# Tuning a nanobody against prefoldin subunit 2

The target is prefoldin subunit 2 from Tremellales fungi, possibly just one domain of the protein. The nanobody sits on a helical surface where small and hydrophobic residues lie beside glutamates.

Target sequence: MPPNASTSTIPPKLPPDQVPVVFQRIRSEMQSLAQKIGELESEAEEHALVLNTLQPLLQTAPERTCYRLIGGVLVQRTVADVIPTLETNYSGIKEVLETLTKSYKNKDEEFVAFQRQYDIQVSPRTP

Starting nanobody: QGQLVESGGGLVQPGGSLRLSCADAGDNFALSFMAWYRQAPGKERELVARIFVSGRTVYADFVKGRFTISRDNAKSTLYLQMNSLKPEDTAMYYCARIDVLRRNREYWGQGTRVTVSA

Predicted complex (target, then binder):
Amino acid sequence: MPPNASTSTIPPKLPPDQVPVVFQRIRSEMQSLAQKIGELESEAEEHALVLNTLQPLLQTAPERTCYRLIGGVLVQRTVADVIPTLETNYSGIKEVLETLTKSYKNKDEEFVAFQRQYDIQVSPRTP
Amino acid sequence: QGQLVESGGGLVQPGGSLRLSCADAGDNFALSFMAWYRQAPGKERELVARIFVSGRTVYADFVKGRFTISRDNAKSTLYLQMNSLKPEDTAMYYCARIDVLRRNREYWGQGTRVTVSA
């Protein structure tokens, strides 16, 4: 239970002409986060699919040729060379996804608190 | 514009210590994973240590126990504390940043020289 209302996490009351501006800003920030999360989820899925294809080849054809695009230049690598890099990058993507997902949840809580504070009625939009 | 700038290299006696720094003027430092690489003359560049967004670290077999990678997201700075230095640690040390939000684009610094000799 909070000690009193003065310690609330809810922002001070805004002038009426500022409420729509702040509302739009919060919505825009959430939309931006959702887009970044979706792009990274697709990239993670692509990494997982490529790894699933390449990992069996470590046993059977580790010297098999793979090509990578590095700085706009197509570079020849082997299966054995590429897999550790893909695993590292996949792990890095998953950690950023976790961070952005937490940020989205926090922003959603802020949005709900803002709606409650200003009695805002918003029609749901389906993606 | 934003570039990685290494510092802290120099000449040190065997058994000595150095602390390398890598300042990043770019955006997205906190959502990047970072690494130190090194390259001795005539040798290929090799990983020394990596630190992920979560703070999880990976070290090359040759450096475990002697080196510590760390990051300060508020200062956008990566560090490598190197203790118990050996002559074979002599190399150019490079900072690398992997920008996950830009499809894992790699950014590299110019390097800082570390020389370990009596």
């Amino acid at each position: 239970m909070p000690p009193n209302a003065s310690t609330s996490t809810i922002p001070p009351k805004l002038p009426p002409d500022q409420v729509p501006v702040v509302f739009q800003r919060i919505r825009s920030e959430m939309q931006s986060l959702a887009q970044k999360i979706g792009e990274l989820e697709s990239e993670a899925e692509e990494h997982a699919l490529v790894l699933n294809t390449l990992q069996p080849l470590l046993q059977t054809a580790p010297e098999r040729t793979c090509y990578r695009l590095i700085g706009g230049v197509l570079v020849q690598r082997t299966v054995a060379d590429v897999i550790p890099t893909l695993e590292t990058n996949y792990s890095g993507i998953k950690e950023v996804l976790e961070t952005l997902t937490k940020s989205y949840k926090n922003k959603d809580e802020e949005f709900v608190a803002f709606q409650r504070q200003y009695d805002i009625q918003v029609s749901p939009r389906t993606p | 514009q934003g570039q990685l700038v290494e510092s802290g290299g120099g000449l040190v006696q065997p058994g000595g210590s150095l602390r390398l720094s890598c300042a990043d003027a770019g955006d997205n430092f906190a959502l990047s994973f970072m690494a130190w690489y090194r390259q001795a003359p005539g040798k290929e560049r090799e990983l020394v240590a990596r630190i992920f967004v979560s703070g999880r670290t990976v070290y090359a077999d040759f450096v475990k126990g002697r080196f510590t990678i760390s990051r300060d997201n508020a200062k956008s700075t990566l560090y490598l504390q190197m203790n118990s230095l050996k002559p074979e640690d002599t190399a150019m040390y490079y900072c690398a940043r992997i920008d996950v939000l830009r499809r894992n684009r790699e950014y590299w610094g110019q390097g800082t020289r570390v020389t370990v000799s009596a």

All structures and binding changes here are computed predictions, with no measurement to confirm them. Residues are numbered sequentially along each chain, not by an antibody scheme.

Initially, CDR1 and CDR2 cover the target from Thr88 to Thr99, while CDR3 also reaches target Leu40 and Glu43. Each mutant is built from and compared with the reference, the best design so far.

## V58E

Binder Val58, in CDR2, has no lasting contact with the target. With glutamate there, predicted affinity is higher, and the mutant becomes the reference. Glu58 makes no stable contact either, and binder Val100 leaves target Leu40, so the contacts do not explain the gain.

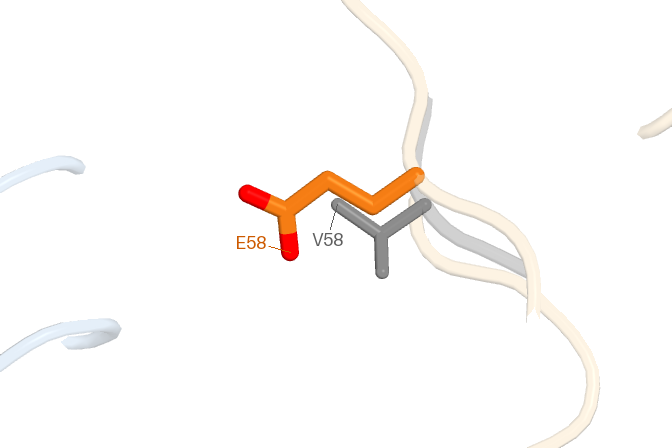
V58E, with the old side chain gray and the new one orange; target residues, blue in close-ups, are too distant to appear. Only one of the repeated predictions is pictured each time, with dashes for its possible hydrogen bonds; some don't hold up in repeat predictions, and the text doesn't count them.

## M34L and V53S

Met34 in CDR1 does not engage the target, while the backbone of Val53 in CDR2 hydrogen-bonds to target Glu95. Predicted binding is improved, and both mutations are kept. Leu34 stays out of contact, and Ser53 only grazes target Glu95, Val96 and Thr99. Neither offers a clear explanation or can be credited alone.

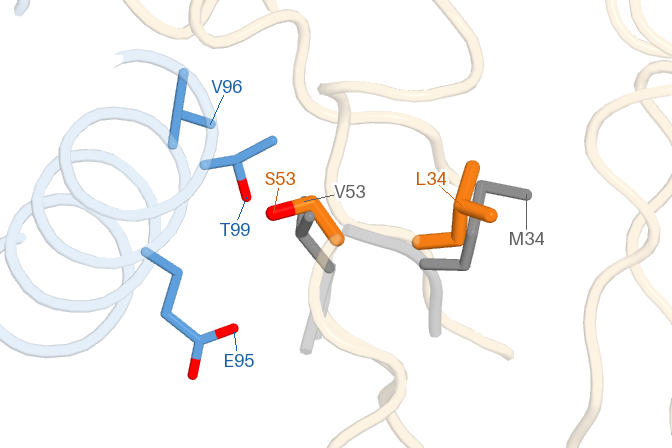
M34L and V53S, with target Glu95, Val96 and Thr99.

## R50I and V100L

Arg50 in CDR2 rests on target Thr88, and Val100 in CDR3 covers target Gly92, Ile93 and Val96. The pair is predicted to diminish binding greatly and is dropped. No reliable binding mode emerges. Isoleucine may be too short to replace arginine, but the two effects are not separated.

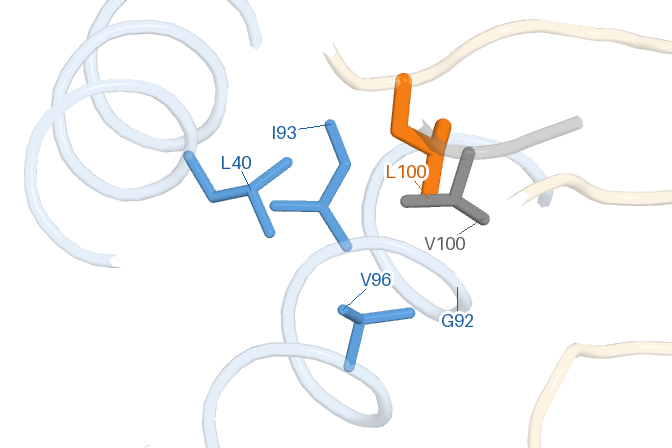
V100L, with target Leu40, Gly92, Ile93 and Val96.

## R50A

Binder Arg50, which lies against target Thr88, now changes alone. Predicted affinity is far lower, so arginine stays. The complex cannot be modelled with confidence. The long, charged side chain apparently matters more than its modest contact suggests, and its loss could also explain the previous result.

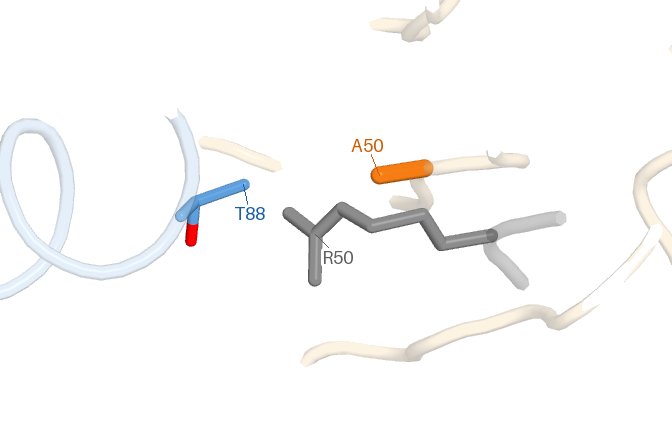
R50A, with target Thr88.

## F33I and V100L

Phe33 in CDR1 lies across target Thr88, Asn89 and Gly92, and binder Val100 meets target Gly92, Ile93 and Val96. The mutations are predicted to boost binding, giving a new reference.

Ile33 retains Thr88 and Gly92, and Leu100 retains Gly92 and Ile93. Binder Leu101 now reaches target Leu40 and binder Asn104 hydrogen-bonds to target His47, while binder Phe52 loses target Ser91. Glycine leaves a shallow hollow on a helix, and the two aliphatic side chains may fit around it better together.

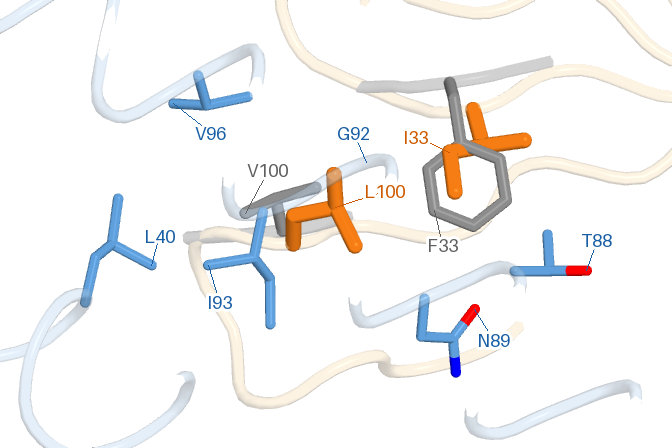
F33I and V100L, with target Leu40, Thr88, Asn89, Gly92, Ile93 and Val96.

## L101K and N104L

In CDR3, Leu101 touches target Leu40, while Asn104 bonds to target His47 and leans on Asn89. Predicted binding is sharply reduced, and the reference stands. The mutant has no dependable placement. A charge beside a hydrophobic residue, the loss of a polar amide, or both could be responsible.

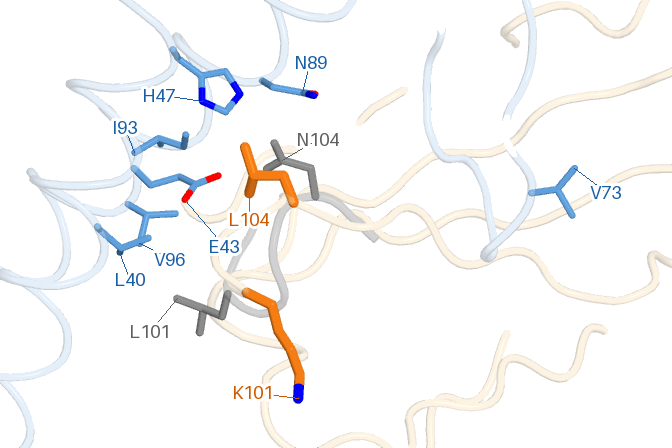
L101K and N104L, with target residues including Leu40, Glu43, His47 and Asn89.

## R103G and N104L

Arg103 in CDR3 only brushes target Glu43, whereas binder Asn104 engages target His47 and Asn89. Predicted affinity is much lower, and neither mutation is kept. Gly103 has no lasting contact, and Leu104 touches His47 and Asn89 without the hydrogen bond. Binder Leu100 and Leu101 add contacts with target Val96 and Lys36, respectively. The polar patch may suit leucine poorly, though glycine could also loosen the loop.

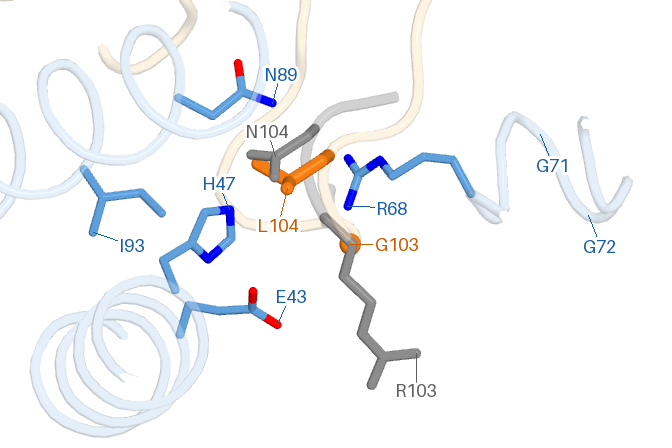
R103G and N104L, with target residues including Glu43, His47 and Asn89.

## S53K and R56Q

In CDR2, Ser53 skims target Glu95 and Val96, while Arg56 hydrogen-bonds to target Ser91 and forms a salt bridge with Glu95. Predicted binding is reduced, so the pair is set aside.

Lys53 bonds to target Thr99 and, through the backbone, to Glu95, but Gln56 hardly reaches Glu95. CDR3 gains target Val96 and a salt bridge to Glu43 while losing contacts with Leu40, His47 and Ile93. The new bonds probably fail to repay these losses and that of arginine.

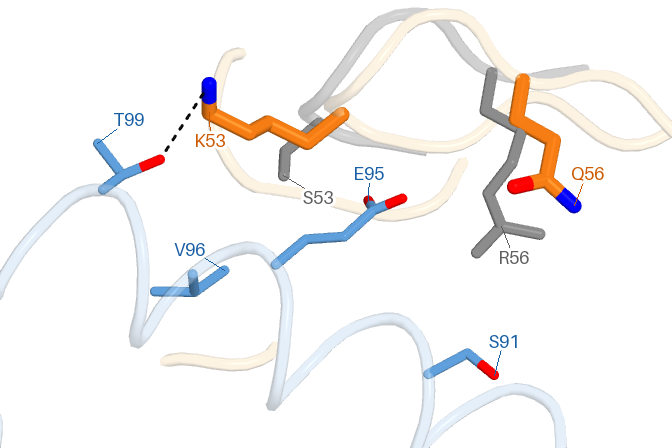
S53K and R56Q, with target Ser91, Glu95, Val96 and Thr99.

## L31I and L100I

Leu31 in CDR1 sits on target Val96, and binder Leu100 on target Gly92 and Ile93. Swapping both for isoleucine is predicted to diminish binding strongly, and the leucines remain. Their contacts persist in the mutant, Ile100 adds Val96, and binder Asn104 switches from target His47 to Glu43. These shifts do not explain so large a drop, though side-chain shape may matter.

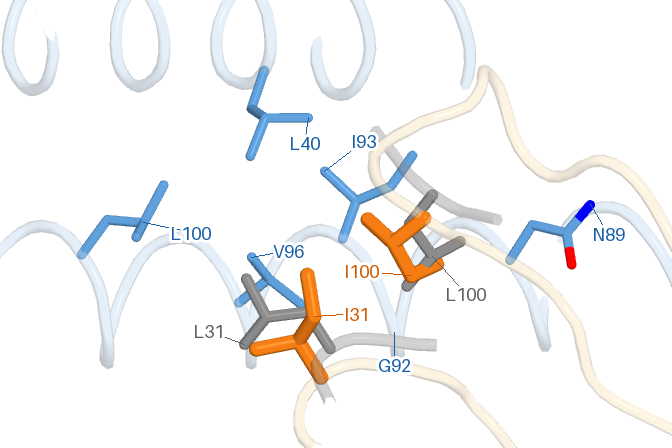
L31I and L100I, with target residues including Gly92, Ile93 and Val96.

## L100V and R103G

Binder Leu100 covers target Gly92 and Ile93, and binder Arg103 lightly touches target Glu43. Predicted binding is essentially unchanged, and the reference is retained. Val100 adds target Val96 and binder Leu31 adds Thr99, while the CDR3 links to target Leu40 and His47 disappear. These changes may offset each other. Tolerance of Gly103 here points to N104L as the likelier problem in their earlier pairing.

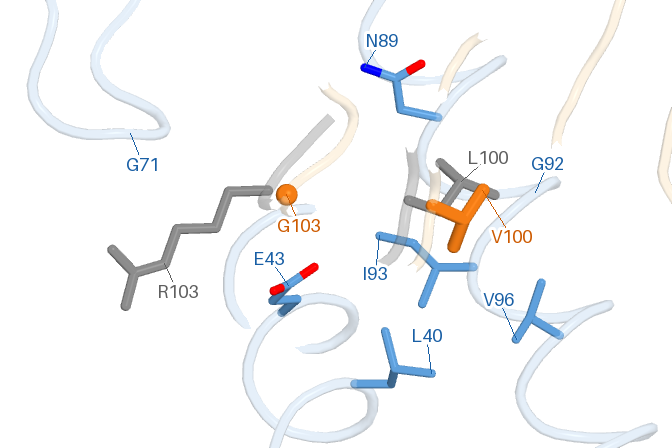
L100V and R103G, with target residues including Glu43, Gly92, Ile93 and Val96.

## S54Y and I98L

Ser54 in CDR2 hydrogen-bonds to target Glu95, and Ile98 in CDR3 just reaches target Asn89. Predicted affinity falls steeply, and the mutant is discarded. No convincing complex results. Tyrosine may be too bulky for serine's place beside Glu95, although I98L could also disturb CDR3.

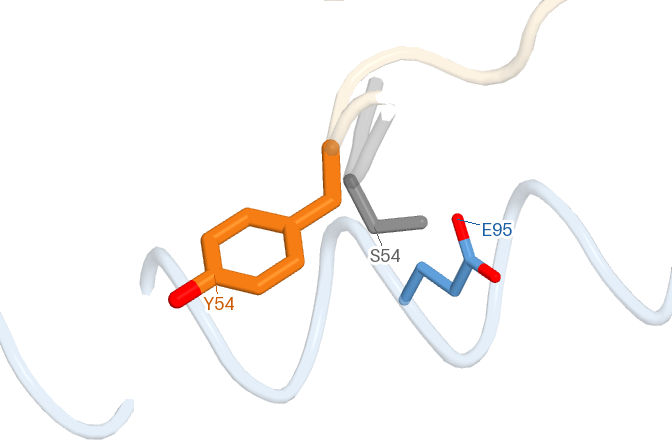
S54Y laid onto the reference's pose, with target Glu95.

## F52H and R103N

Phe52 in CDR2 presses against target Thr88 and Gly92, while binder Arg103 grazes target Glu43. Predicted binding is greatly reduced, leaving the reference in place. His52 touches target Glu95 instead, and Asn103 still only grazes Glu43. Loss of hydrophobic cover over Gly92 is the likelier cause.

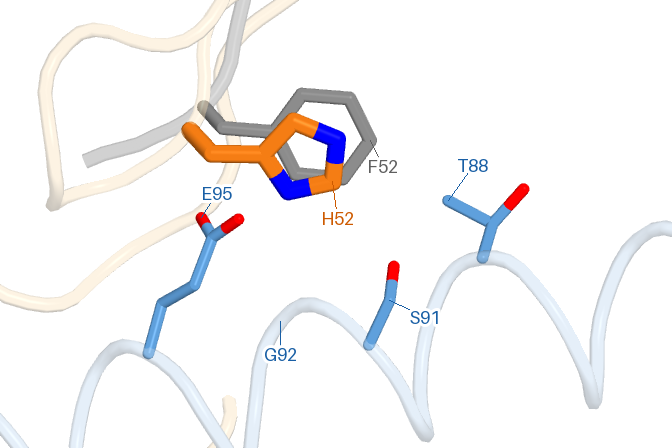
F52H, with target Thr88, Ser91, Gly92 and Glu95.

## I33S and F52H

Binder Ile33 and Phe52 share target Thr88 and Gly92. This mutant has far lower predicted affinity and is not kept. Its position on the target is uncertain, plausibly because two smaller, more polar side chains cannot cover that patch.

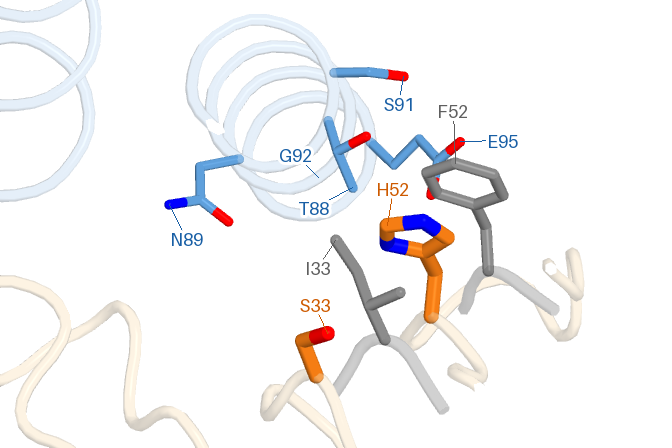
I33S and F52H, with target Thr88, Asn89, Ser91, Gly92 and Glu95.

## I33N

Binder Ile33, against target Thr88 and Gly92, becomes a polar residue of similar size. This alone is predicted to diminish binding severely, so isoleucine stays. No trustworthy arrangement is found, which suggests that the position needs hydrophobic character.

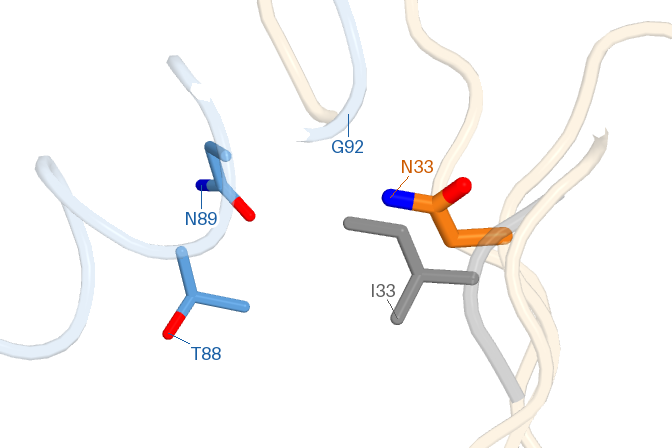
I33N, with target Thr88, Asn89 and Gly92.

## F52D

Aspartate replaces the binder's Phe52 ring over target Thr88 and Gly92. Predicted affinity is much lower, and the mutation is rejected. The mutant's contacts cannot be assigned reliably. Aspartate offers little nonpolar surface and may be repelled by target Glu95.

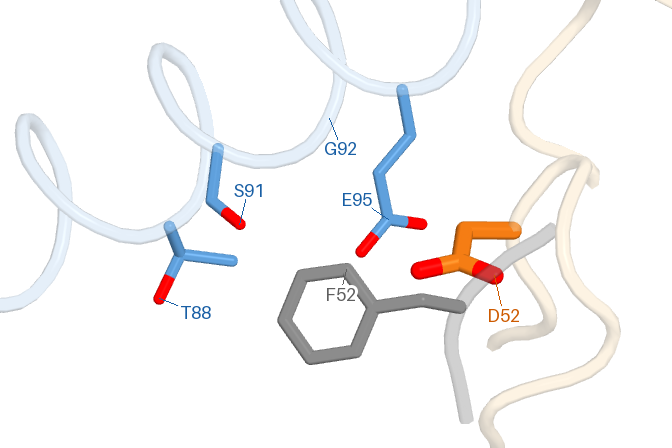
F52D, with target Thr88, Ser91, Gly92 and Glu95.

## R56Q and R103Y

Binder Arg56 bonds to target Ser91 and Glu95, while binder Arg103 skims target Glu43. Predicted binding is reduced, and both arginines stay. Gln56 and Tyr103 make only glancing contact with Glu95 and Glu43, respectively. Both mutants carrying R56Q fare worse, which implicates the lost Arg56 bonds without isolating them.

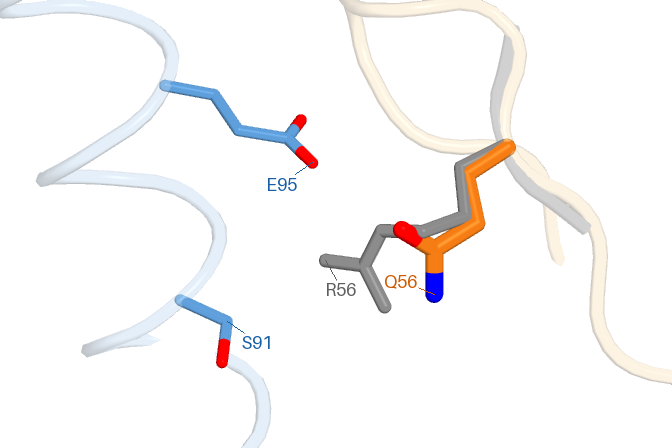
R56Q, with target Ser91 and Glu95.

## E58L

Binder Glu58 has no persistent partner on the target. Leucine lowers predicted affinity, so glutamate is retained. Leu58 has no partner either, leaving the result unexplained by contacts. Since glutamate outranks both valine and leucine, polarity or charge may help indirectly.

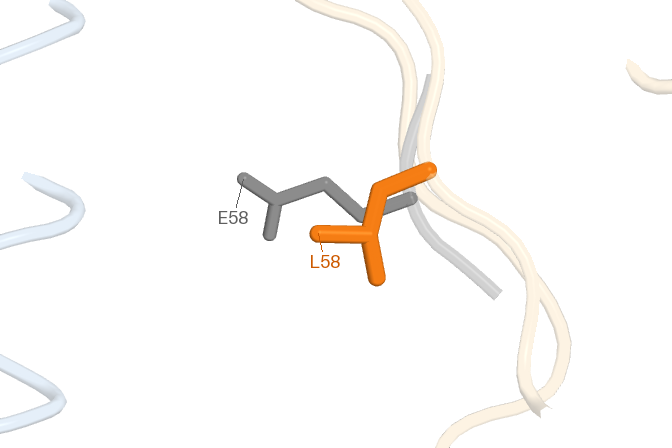
E58L, with no target residue near enough to draw.

## I33Q and R56M

Binder Ile33 rests on target Thr88 and Gly92, and binder Arg56 holds target Ser91 and Glu95. Predicted binding drops sharply, and the reference holds. No credible binding mode remains. The pair probably mismatches both patches, putting an amide at a packing site and a nonpolar chain beside an acid.

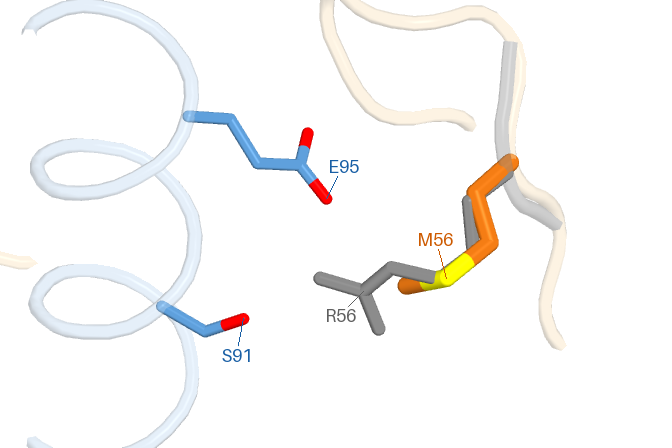
R56M laid onto the reference's pose, with target Ser91 and Glu95.

## The best design and what the target wants

The best design carries F33I, M34L, V53S, V58E and V100L. Its predicted affinity is far higher than that of the starting nanobody, and its interface is modelled with moderate confidence.

Final nanobody: QGQLVESGGGLVQPGGSLRLSCADAGDNFALSILAWYRQAPGKERELVARIFSSGRTEYADFVKGRFTISRDNAKSTLYLQMNSLKPEDTAMYYCARIDLLRRNREYWGQGTRVTVSA

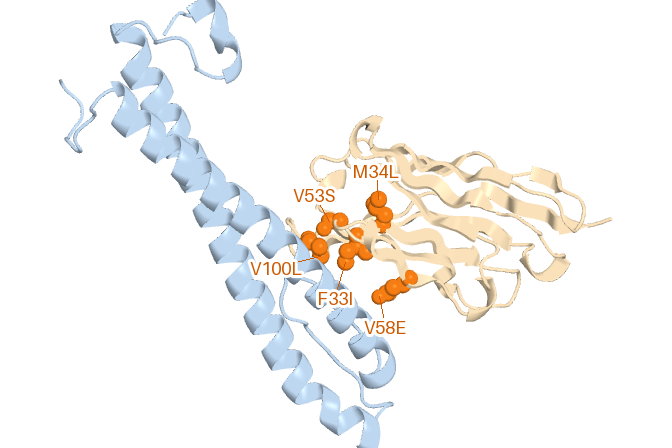
The final complex, with the target pale blue, the binder pale orange and side chains that differ from the start as orange spheres.

The predictions favor hydrophobic cover over target Thr88 and Gly92 from binder Ile33 and Phe52, with Arg50 alongside. Single mutations support all three. Paired mutations suggest that target Glu95 prefers a small hydrogen-bond donor at binder position 54 and arginine at 56.

In CDR3, the predictions favor leucine or valine at 100 over target Gly92 and Ile93 and, less certainly, Leu101 near target Leu40 and a polar Asn104 by target His47 and Asn89. Binder Leu31 covers target Val96, and binder Glu58 is preferred despite lacking a stable contact.

They disfavor polar residues at binder positions 33 and 52, shortening Arg50, neutralizing Arg56, and placing isoleucine at both 31 and 100. Extra contacts alone do not ensure better predicted binding.